# Nanobody variants against a DUF1905 domain-containing protein

The target is a DUF1905 domain-containing protein from Sphingomonadales.

Target sequence: MTDMVEATVPLTCWRGDRGTYHLVVITGETADAIAMHARLHRLEYGRQRGFGSVKVIARIGETQWKTSVFPQNKSAPSSSEAVGPQEREWVLLVSKKVMRAEDLAEGDEVRLELELI

Starting nanobody, numbered sequentially: EVQLVESGGRLVRTGGSLRLSCAASGSTDSIDHVGWFRQAPGKEREVVALIDLLLSTTWHADFVKGRFTISRDNAKNTVYLQMNSLKPEDTAVYYCAAVVLEEGDEYWGQGTQVTVSS

Structure prediction before any mutation:
């Protein structure tokens, strides 16, 4: 069984200490679906978890790649409560390779499809 | 393609301080998050602290808040865990781990033993 979600989100650019990153921030009902998937996955593996990320197959346009979405403002994975806040957000990095393949630039609205693994 | 080596674990007295280091090598430019985890004998591994290298934000578990601090040194590709006011219940093997979000990969170190005596 695979869960499919989608979102249309702006491609943003964040400048960190180690360079420039391009990413999308997933919010709203799509973020809630990802959070539910993460919660059910944690229950399957018990309490030993890593970073709380969710593995996905991501697609923008014709380009598909395997990656992870990472939670923002997250609770501790080893002591996490049953349900996180509805305002939990997820970050997905978009590589320069994907940007070139789909001719993306900062500020573009991208239609993102995620298969949650 | 990423290797992590923890160091700095040793025996210390209750109330003491210790700094753990996590040195990364290999394809380190792609590391997005680093965390410290610990596993005491007979217990499940638990997250201690996380650092988000993209947003430069940190998170600490409640049981260490105010006592432990995760930080990084960009010049040395090293992440630290400063541990103060140590208690016997902090005794565990401490692991660092890194995430490469682009590929969805997680990498783990071998661990370093911290023992806090009464």
């Amino acid at each position: 069984m695979t869960d499919m979600v989608e979102a249309t989100v702006p491609l943003t650019c964040w400048r960190g200490d180690r360079g420039t990153y391009h990413l999308v921030v997933i919010t709203g009902e799509t973020a809630d679906a990802i959070a539910m998937h993460a919660r059910l996955h944690r229950l399957e593996y018990g309490r030993q978890r890593g970073f709380g990320s969710v593995k996905v197959i991501a697609r923008i346009g014709e380009t598909q790649w395997k990656t992870s979405v990472f939670p923002q403002n997250k609770s501790a994975p080893s002591s996490s409560e049953a349900v996180g806040p509805q305002e939990r957000e997820w970050v997905l990095l978009v590589s320069k390779k994907v940007m070139r393949a789909e001719d993306l630039a900062e500020g573009d609205e991208v239609r993102l499809e995620l298969e949650l693994i | 393609e990423v290797q992590l080596v923890e160091s700095g674990g040793r025996l210390v007295r209750t109330g003491g301080s210790l700094r753990l280091s996590c040195a990364a090598s290999g394809s380190t430019d792609s590391i997005d998050h680093v965390g410290w985890f610990r596993q005491a004998p007979g217990k499940e591994r638990e997250v201690v602290a996380l650092i988000d290298l993209l947003l430069s934000t940190t998170w600490h578990a409640d049981f260490v808040k105010g006592r432990f601090t995760i930080s990084r040194d960009n010049a040395k590709n090293t992440v630290y865990l400063q541990m103060n006011s140590l208690k016997p219940e902090d005794t565990a093997v401490y692991y660092c781990a890194a995430v490469v979000l682009e590929e969805g990969d997680e990498y783990w170190g071998q661990g370093t033993q911290v023992t806090v005596s009464s």

All structures and binding outcomes here are computed predictions, not measurements.

1. Provided Leu101Val is present in CDR3, the binder's predicted hold on the target loosens. Valine keeps the position hydrophobic but is shorter and branches closer to the backbone. Neither the starting design nor the mutant can be placed reliably on the target, so contacts cannot explain the loss. The start remains the running best.

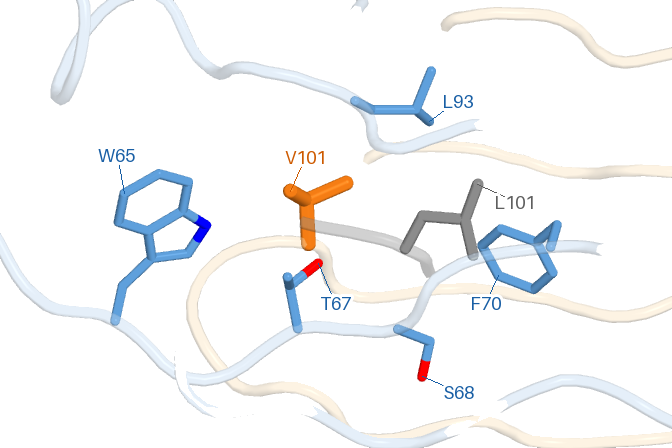
Leu101Val, with the old side chain in gray, the new one in orange, and target Trp65, Thr67, Ser68, Phe70 and Leu93 in blue. The close-ups each come from a single predicted structure, whose polar contacts are dashed; the discussion ignores those that don't recur across predictions.

2. It would seem that Asp32Leu in CDR1, with Ala97Val and Glu102His in CDR3, leaves predicted affinity lower. Together these changes remove two negative charges and add hydrophobic bulk. The binder's position stays uncertain, and no single change can be blamed. All three are dropped.

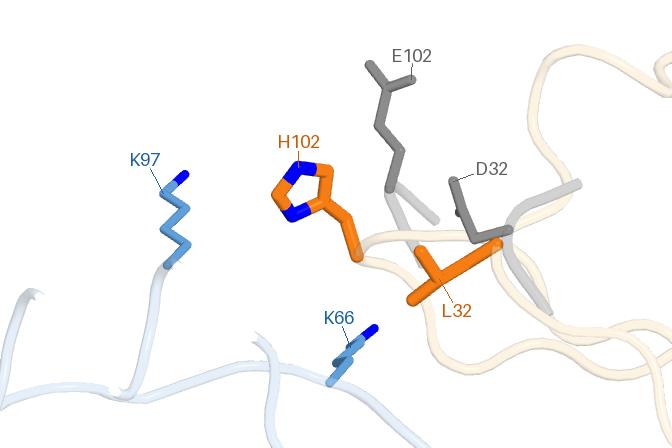
Glu102His and Asp32Leu with target Lys66 and Lys97, the old binder overlaid on the new pose.

3. Here Leu55Ile in CDR2 and Glu102Thr in CDR3 lower computed binding. The first reshapes a hydrophobic side chain at the same size, and the second swaps an acid for a short, neutral, polar residue. There is still no dependable interface to interpret, and the start is kept.

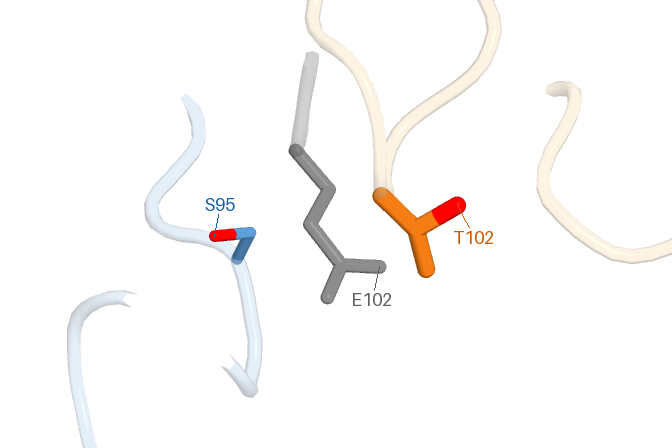
Glu102Thr with target Ser95, the old binder overlaid on the new pose.

4. Thr28Glu in CDR1 and Trp59Ile in CDR2 are predicted to render the binder less potent at binding the target than the running best. One adds a negative charge, while the other replaces a broad aromatic ring with a smaller aliphatic group. With the binding geometry unresolved, the cause is unclear. Neither is retained.

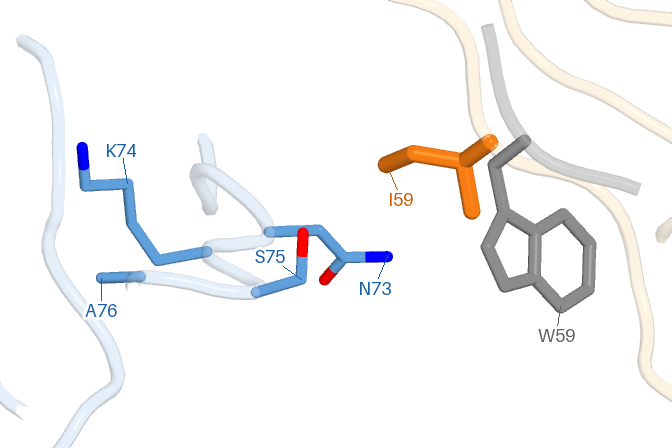
Trp59Ile with target Asn73, Lys74, Ser75 and Ala76.

5. With Leu55Phe present in CDR2, the binder's modelled hold loosens. Phenylalanine offers a larger, flatter hydrophobic surface than leucine, but that alone does not give the binder a well-defined place on the target. The start is still the running best.

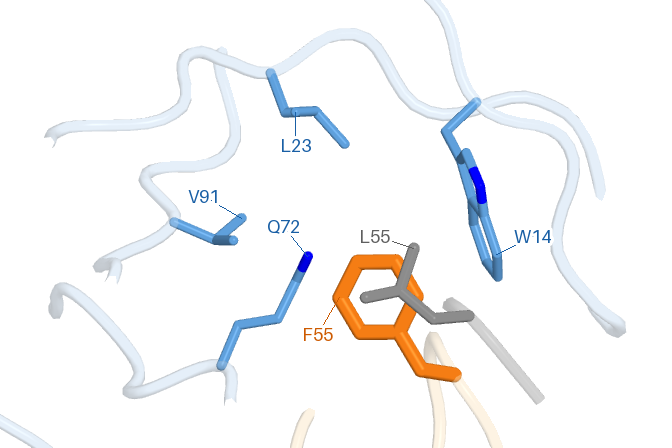
Leu55Phe with target Trp14, Leu23, Gln72 and Val91.

6. It would seem that Asp32Thr and Leu55Phe together leave predicted affinity higher. The binder now takes up a well-defined position on the target's strands: its Thr32 rests against target Leu93, and its Phe55 against target Trp14 and Leu23. Since Leu55Phe alone fares worse than the start, Asp32Thr makes the difference here, though it is untested without Phe55. A likely reason is that a small neutral side chain costs less to bury beside a leucine than a charged aspartate does. This mutant becomes the running best.

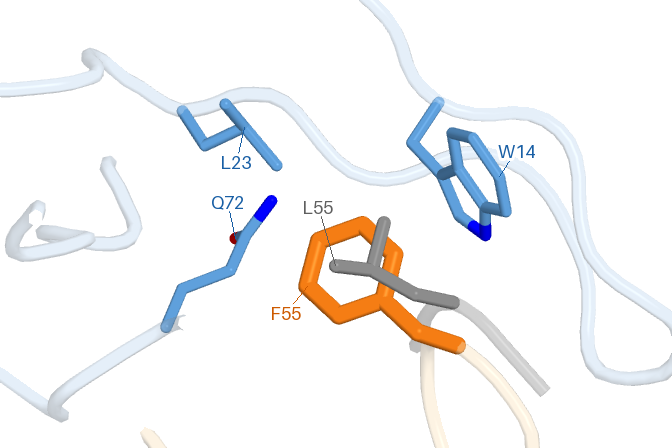
Leu55Phe with target Trp14, Leu23 and Gln72.

7. Here His33Tyr, Leu54Met and Glu102His, one in each CDR, sharply lower computed binding. In the running best, binder His33 lies against target Phe51 and Phe70. Binder Leu54 meets target Tyr21 and Leu93 and makes a backbone hydrogen bond to target Trp14, while binder Glu102 only grazes target Ser95. The mutant has no reliable placement. Altering two engaged side chains may spoil the fit, but the effects cannot be separated, and all three changes are discarded.

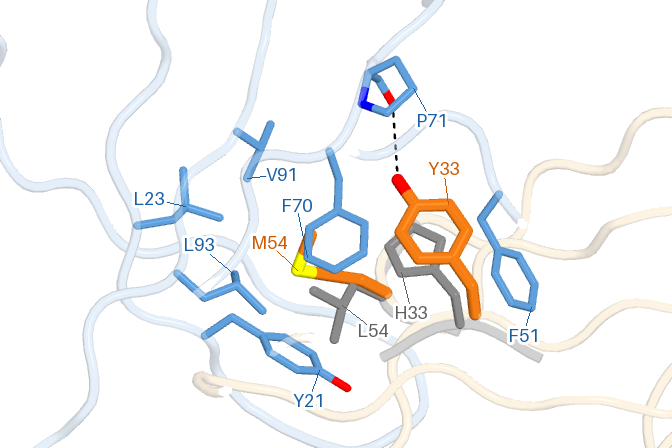
Leu54Met and His33Tyr with target residues including Tyr21, Phe51, Phe70 and Leu93.

8. Ile31Glu in CDR1, with Glu102Gln and Glu103Asp in CDR3, is expected to render the binder far less potent at binding than the running best. Beforehand, binder Ile31 makes a backbone hydrogen bond to target Arg18, and binder Glu103 pairs backbone to backbone with target Lys66. Afterwards the complex is too uncertain to read. Side chains influence loop shape, so even backbone bonds may be vulnerable to such swaps. The running best stands.

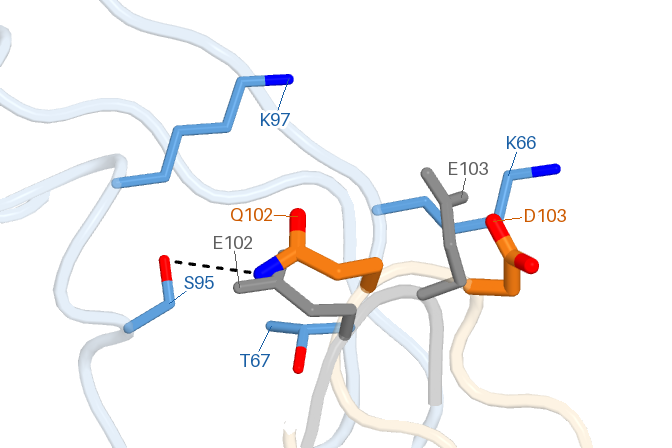
Glu102Gln and Glu103Asp with target Lys66, Thr67, Ser95 and Lys97.

9. Provided Leu54Val is present in CDR2, the binder's predicted hold tightens greatly. Valine keeps leucine's backbone hydrogen bond to target Trp14 and its contacts with target Tyr21 and Leu93. The new interaction lies nearby, where binder Ser56 forms a hydrogen bond to target Asp17. Perhaps the shorter hydrophobic side chain lets the loop settle more favorably while covering the same patch. Val54 joins Thr32 and Phe55 in the running best.

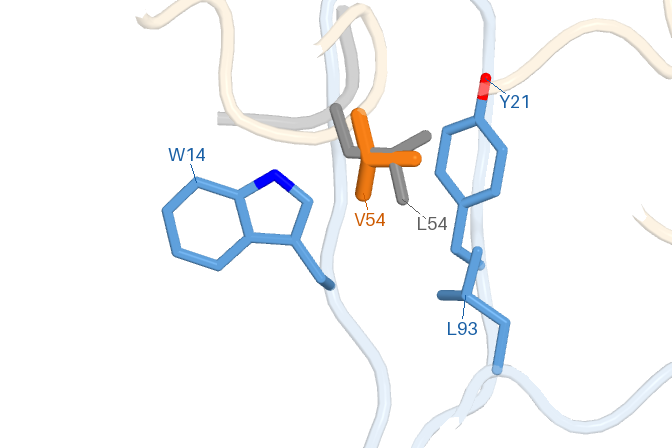
Leu54Val with target Trp14, Tyr21 and Leu93.

10. It would seem that Gly35Phe in CDR1 leaves modelled affinity much lower. The glycine only brushes target Phe51, whereas the new ring presses against target Phe51 and Phe70. However, the binder now sits differently on the target, which suggests that the original arrangement has no room for a ring. Extra local contact need not improve the whole interface, and Gly35 stays.

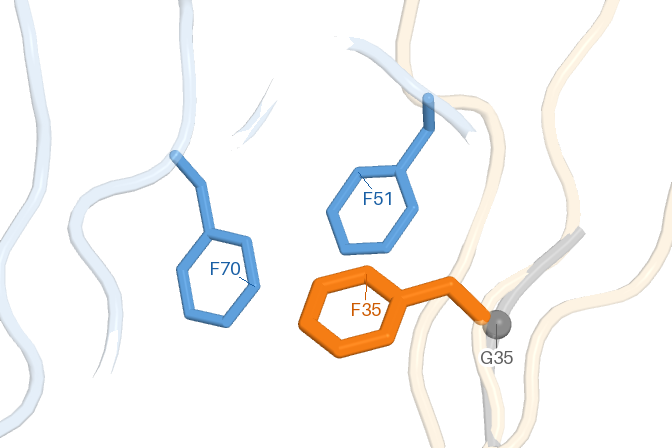
Gly35Phe with target Phe51 and Phe70, the old binder overlaid on the new pose.

11. Here Asp52Glu in CDR2 lowers predicted binding steeply. Neither acid has a lasting contact with the target. Elsewhere, binder Val54 gains packing against target Trp14, but binder Ile31 loses its backbone hydrogen bond to target Arg18. As the charge is unchanged, the extra length may disturb the binder's own loops, though direct contacts do not explain so large a loss. Asp52 is kept.

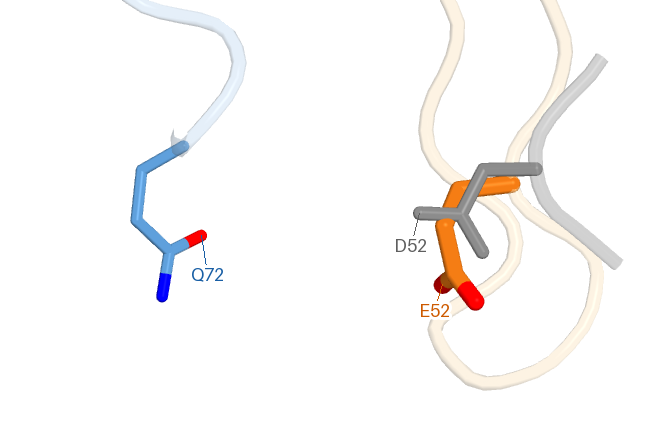
Asp52Glu with target Gln72.

12. Gly35Trp and Leu101Tyr are predicted to render the binder much less potent at binding than the running best. Before the changes, binder Leu101 sits against target Leu93 and Ser95, and binder Gly35 skims target Phe51. With both aromatics, no trustworthy complex emerges. Crowding at position 35 would agree with mutant 10, although the tyrosine may also contribute. Neither is carried forward.

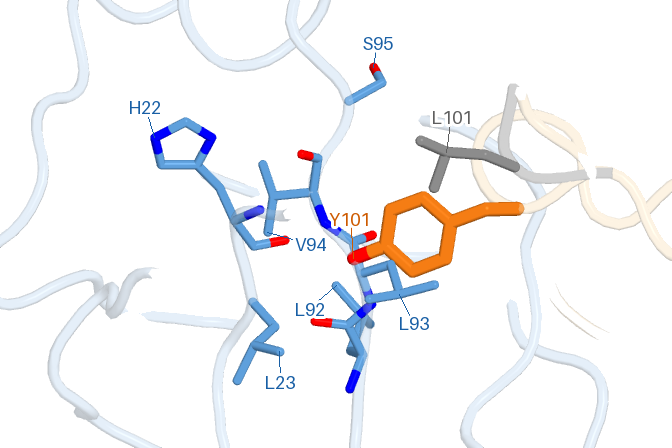
Leu101Tyr with target residues including Leu23, Leu93 and Ser95, the mutant overlaid on the earlier design's pose.

13. With Gly35Tyr in CDR1 and Glu106Met in CDR3 present, the binder's computed hold loosens greatly. Both original residues face target Phe51, the glycine lightly and the glutamate more fully, and the mutant loses any well-defined position. The methionine's share is unknown, but a third aromatic at position 35 again points to a lack of space. The running best is unchanged.

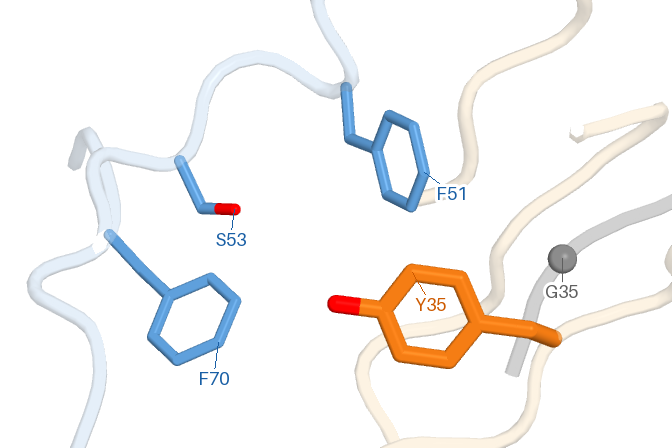
Gly35Tyr with target Phe51, Ser53 and Phe70.

14. It would seem that Ile31Tyr and Val34Ala in CDR1, with Asp52His in CDR2, leave predicted affinity far lower. Binder position 31 loses its backbone hydrogen bond to target Arg18, position 34 still just reaches target Phe51, and position 52 remains without a steady partner. Binder Phe55 and Leu101 lose touch with target Val91 and Ser95, respectively, and binder Arg72 approaches the similarly charged target Arg18. New contacts from binder Phe37 to target Arg49 and binder Val54 to target Trp14 apparently fail to compensate. The changes are dropped.

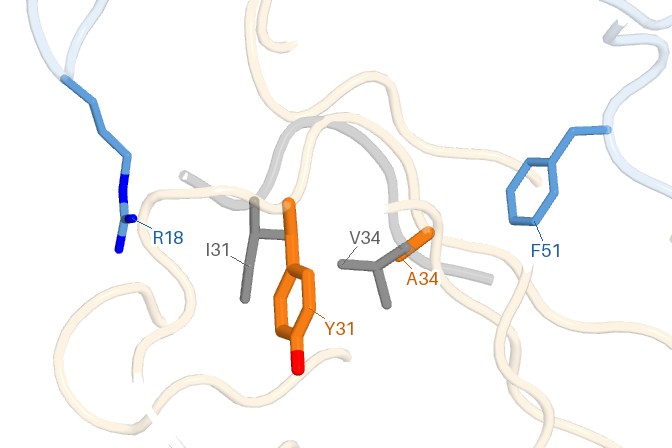
Ile31Tyr and Val34Ala with target Arg18 and Phe51.

15. Here Val54Ser in CDR2 and Val99Trp in CDR3 greatly lower modelled binding, and the binder shifts on the target. Serine gives up valine's hydrogen bond to target Trp14 and its packing with target Tyr21 and Leu93. Binder Val99 touches target Phe51 and Phe70, whereas the tryptophan reaches only Phe70. A small polar residue plausibly suits the hydrophobic patch around position 54 poorly, though neither change is tested alone. The running best stays.

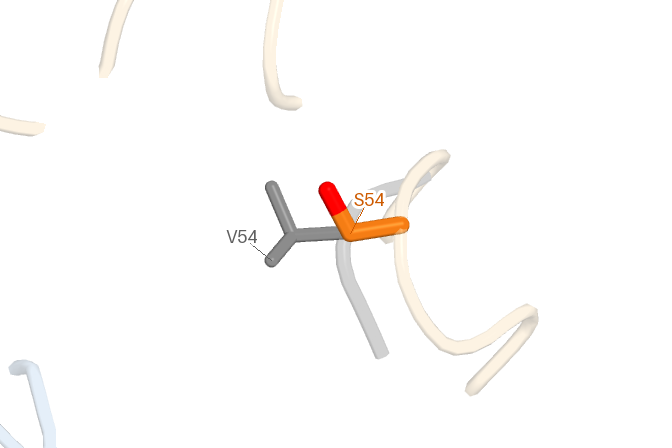
Val54Ser, with the old binder overlaid on the new pose and no target residue close enough to draw.

16. Val34Thr in CDR1, with Val99Trp and Asp105Glu in CDR3, is expected to render the binder more potent at binding than the running best. Binder Trp99 keeps valine's contacts with target Phe51 and Phe70 and extends to target Thr67 and Ser68. Binder Glu105 forms a salt bridge with target Lys66, where the shorter aspartate has no steady partner. Binder Thr34, like valine, only grazes target Phe51. Elsewhere, binder Thr32 gains contact with target Tyr21, and binder Glu102 hydrogen-bonds to the backbone of target Lys96. There are costs: binder Arg72 loses a salt bridge with target Asp17 and nears target Arg18, while binder Phe37 and Asn74 part from target Phe51 and Arg18, respectively. The broader CDR3 contact probably outweighs these, and it suggests that serine is the main liability in mutant 15. No single change can take the credit, and all three are kept.

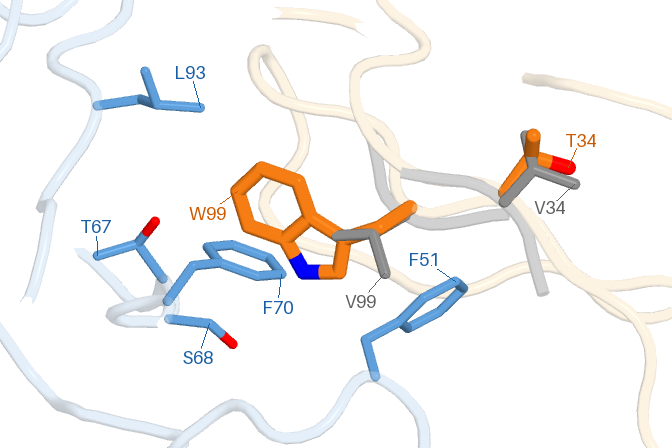
Val99Trp and Val34Thr with target Phe51, Thr67, Ser68, Phe70 and Leu93.

The best design overall is mutant 16, which carries Asp32Thr, Val34Thr, Leu54Val, Leu55Phe, Val99Trp and Asp105Glu. Its interface is confidently modelled, and its predicted binding is far stronger than the start's.

Final sequence: EVQLVESGGRLVRTGGSLRLSCAASGSTDSITHTGWFRQAPGKEREVVALIDLVFSTTWHADFVKGRFTISRDNAKNTVYLQMNSLKPEDTAVYYCAAWVLEEGEEYWGQGTQVTVSS

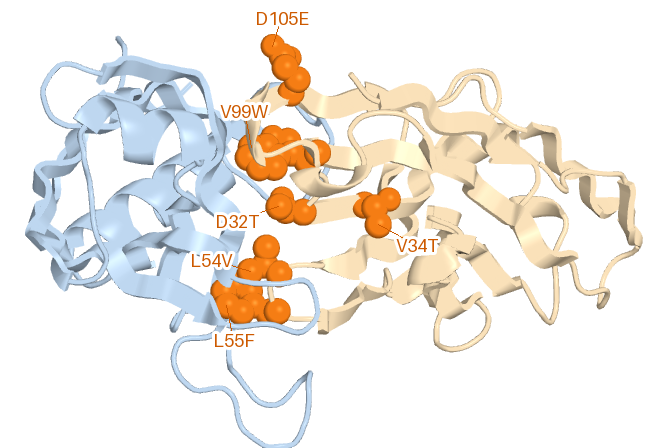
The final complex, with the target in pale blue, the binder in pale orange and side chains that differ from the start as orange spheres.

The predictions favor a binder that covers two hydrophobic patches on this target. The first, formed by target Trp14, Tyr21, Leu23, Val91 and Leu93, suits a compact valine at binder position 54 and a small neutral threonine at 32 paired with phenylalanine at 55, with binder Leu101 alongside. The second, target Phe51 and Phe70, takes the rings of binder His33 and Trp99, supported by binder Leu50, Ala97 and Glu106.

Around these patches, the favored design makes polar links. Binder Ser56 bonds to target Asp17, and the backbone of binder Thr28 to target Arg18. Long acidic side chains reach from binder position 105 to target Lys66, and from 102 to the backbone of target Lys96 and Lys97.

The predictions argue for keeping binder Gly35 free of aromatic bulk and leaving binder Asp52 in place, even though it has no steady target contact. Less certainly, because these changes come only in combinations, they also disfavor replacing binder Ile31 or putting a polar or longer side chain at position 54.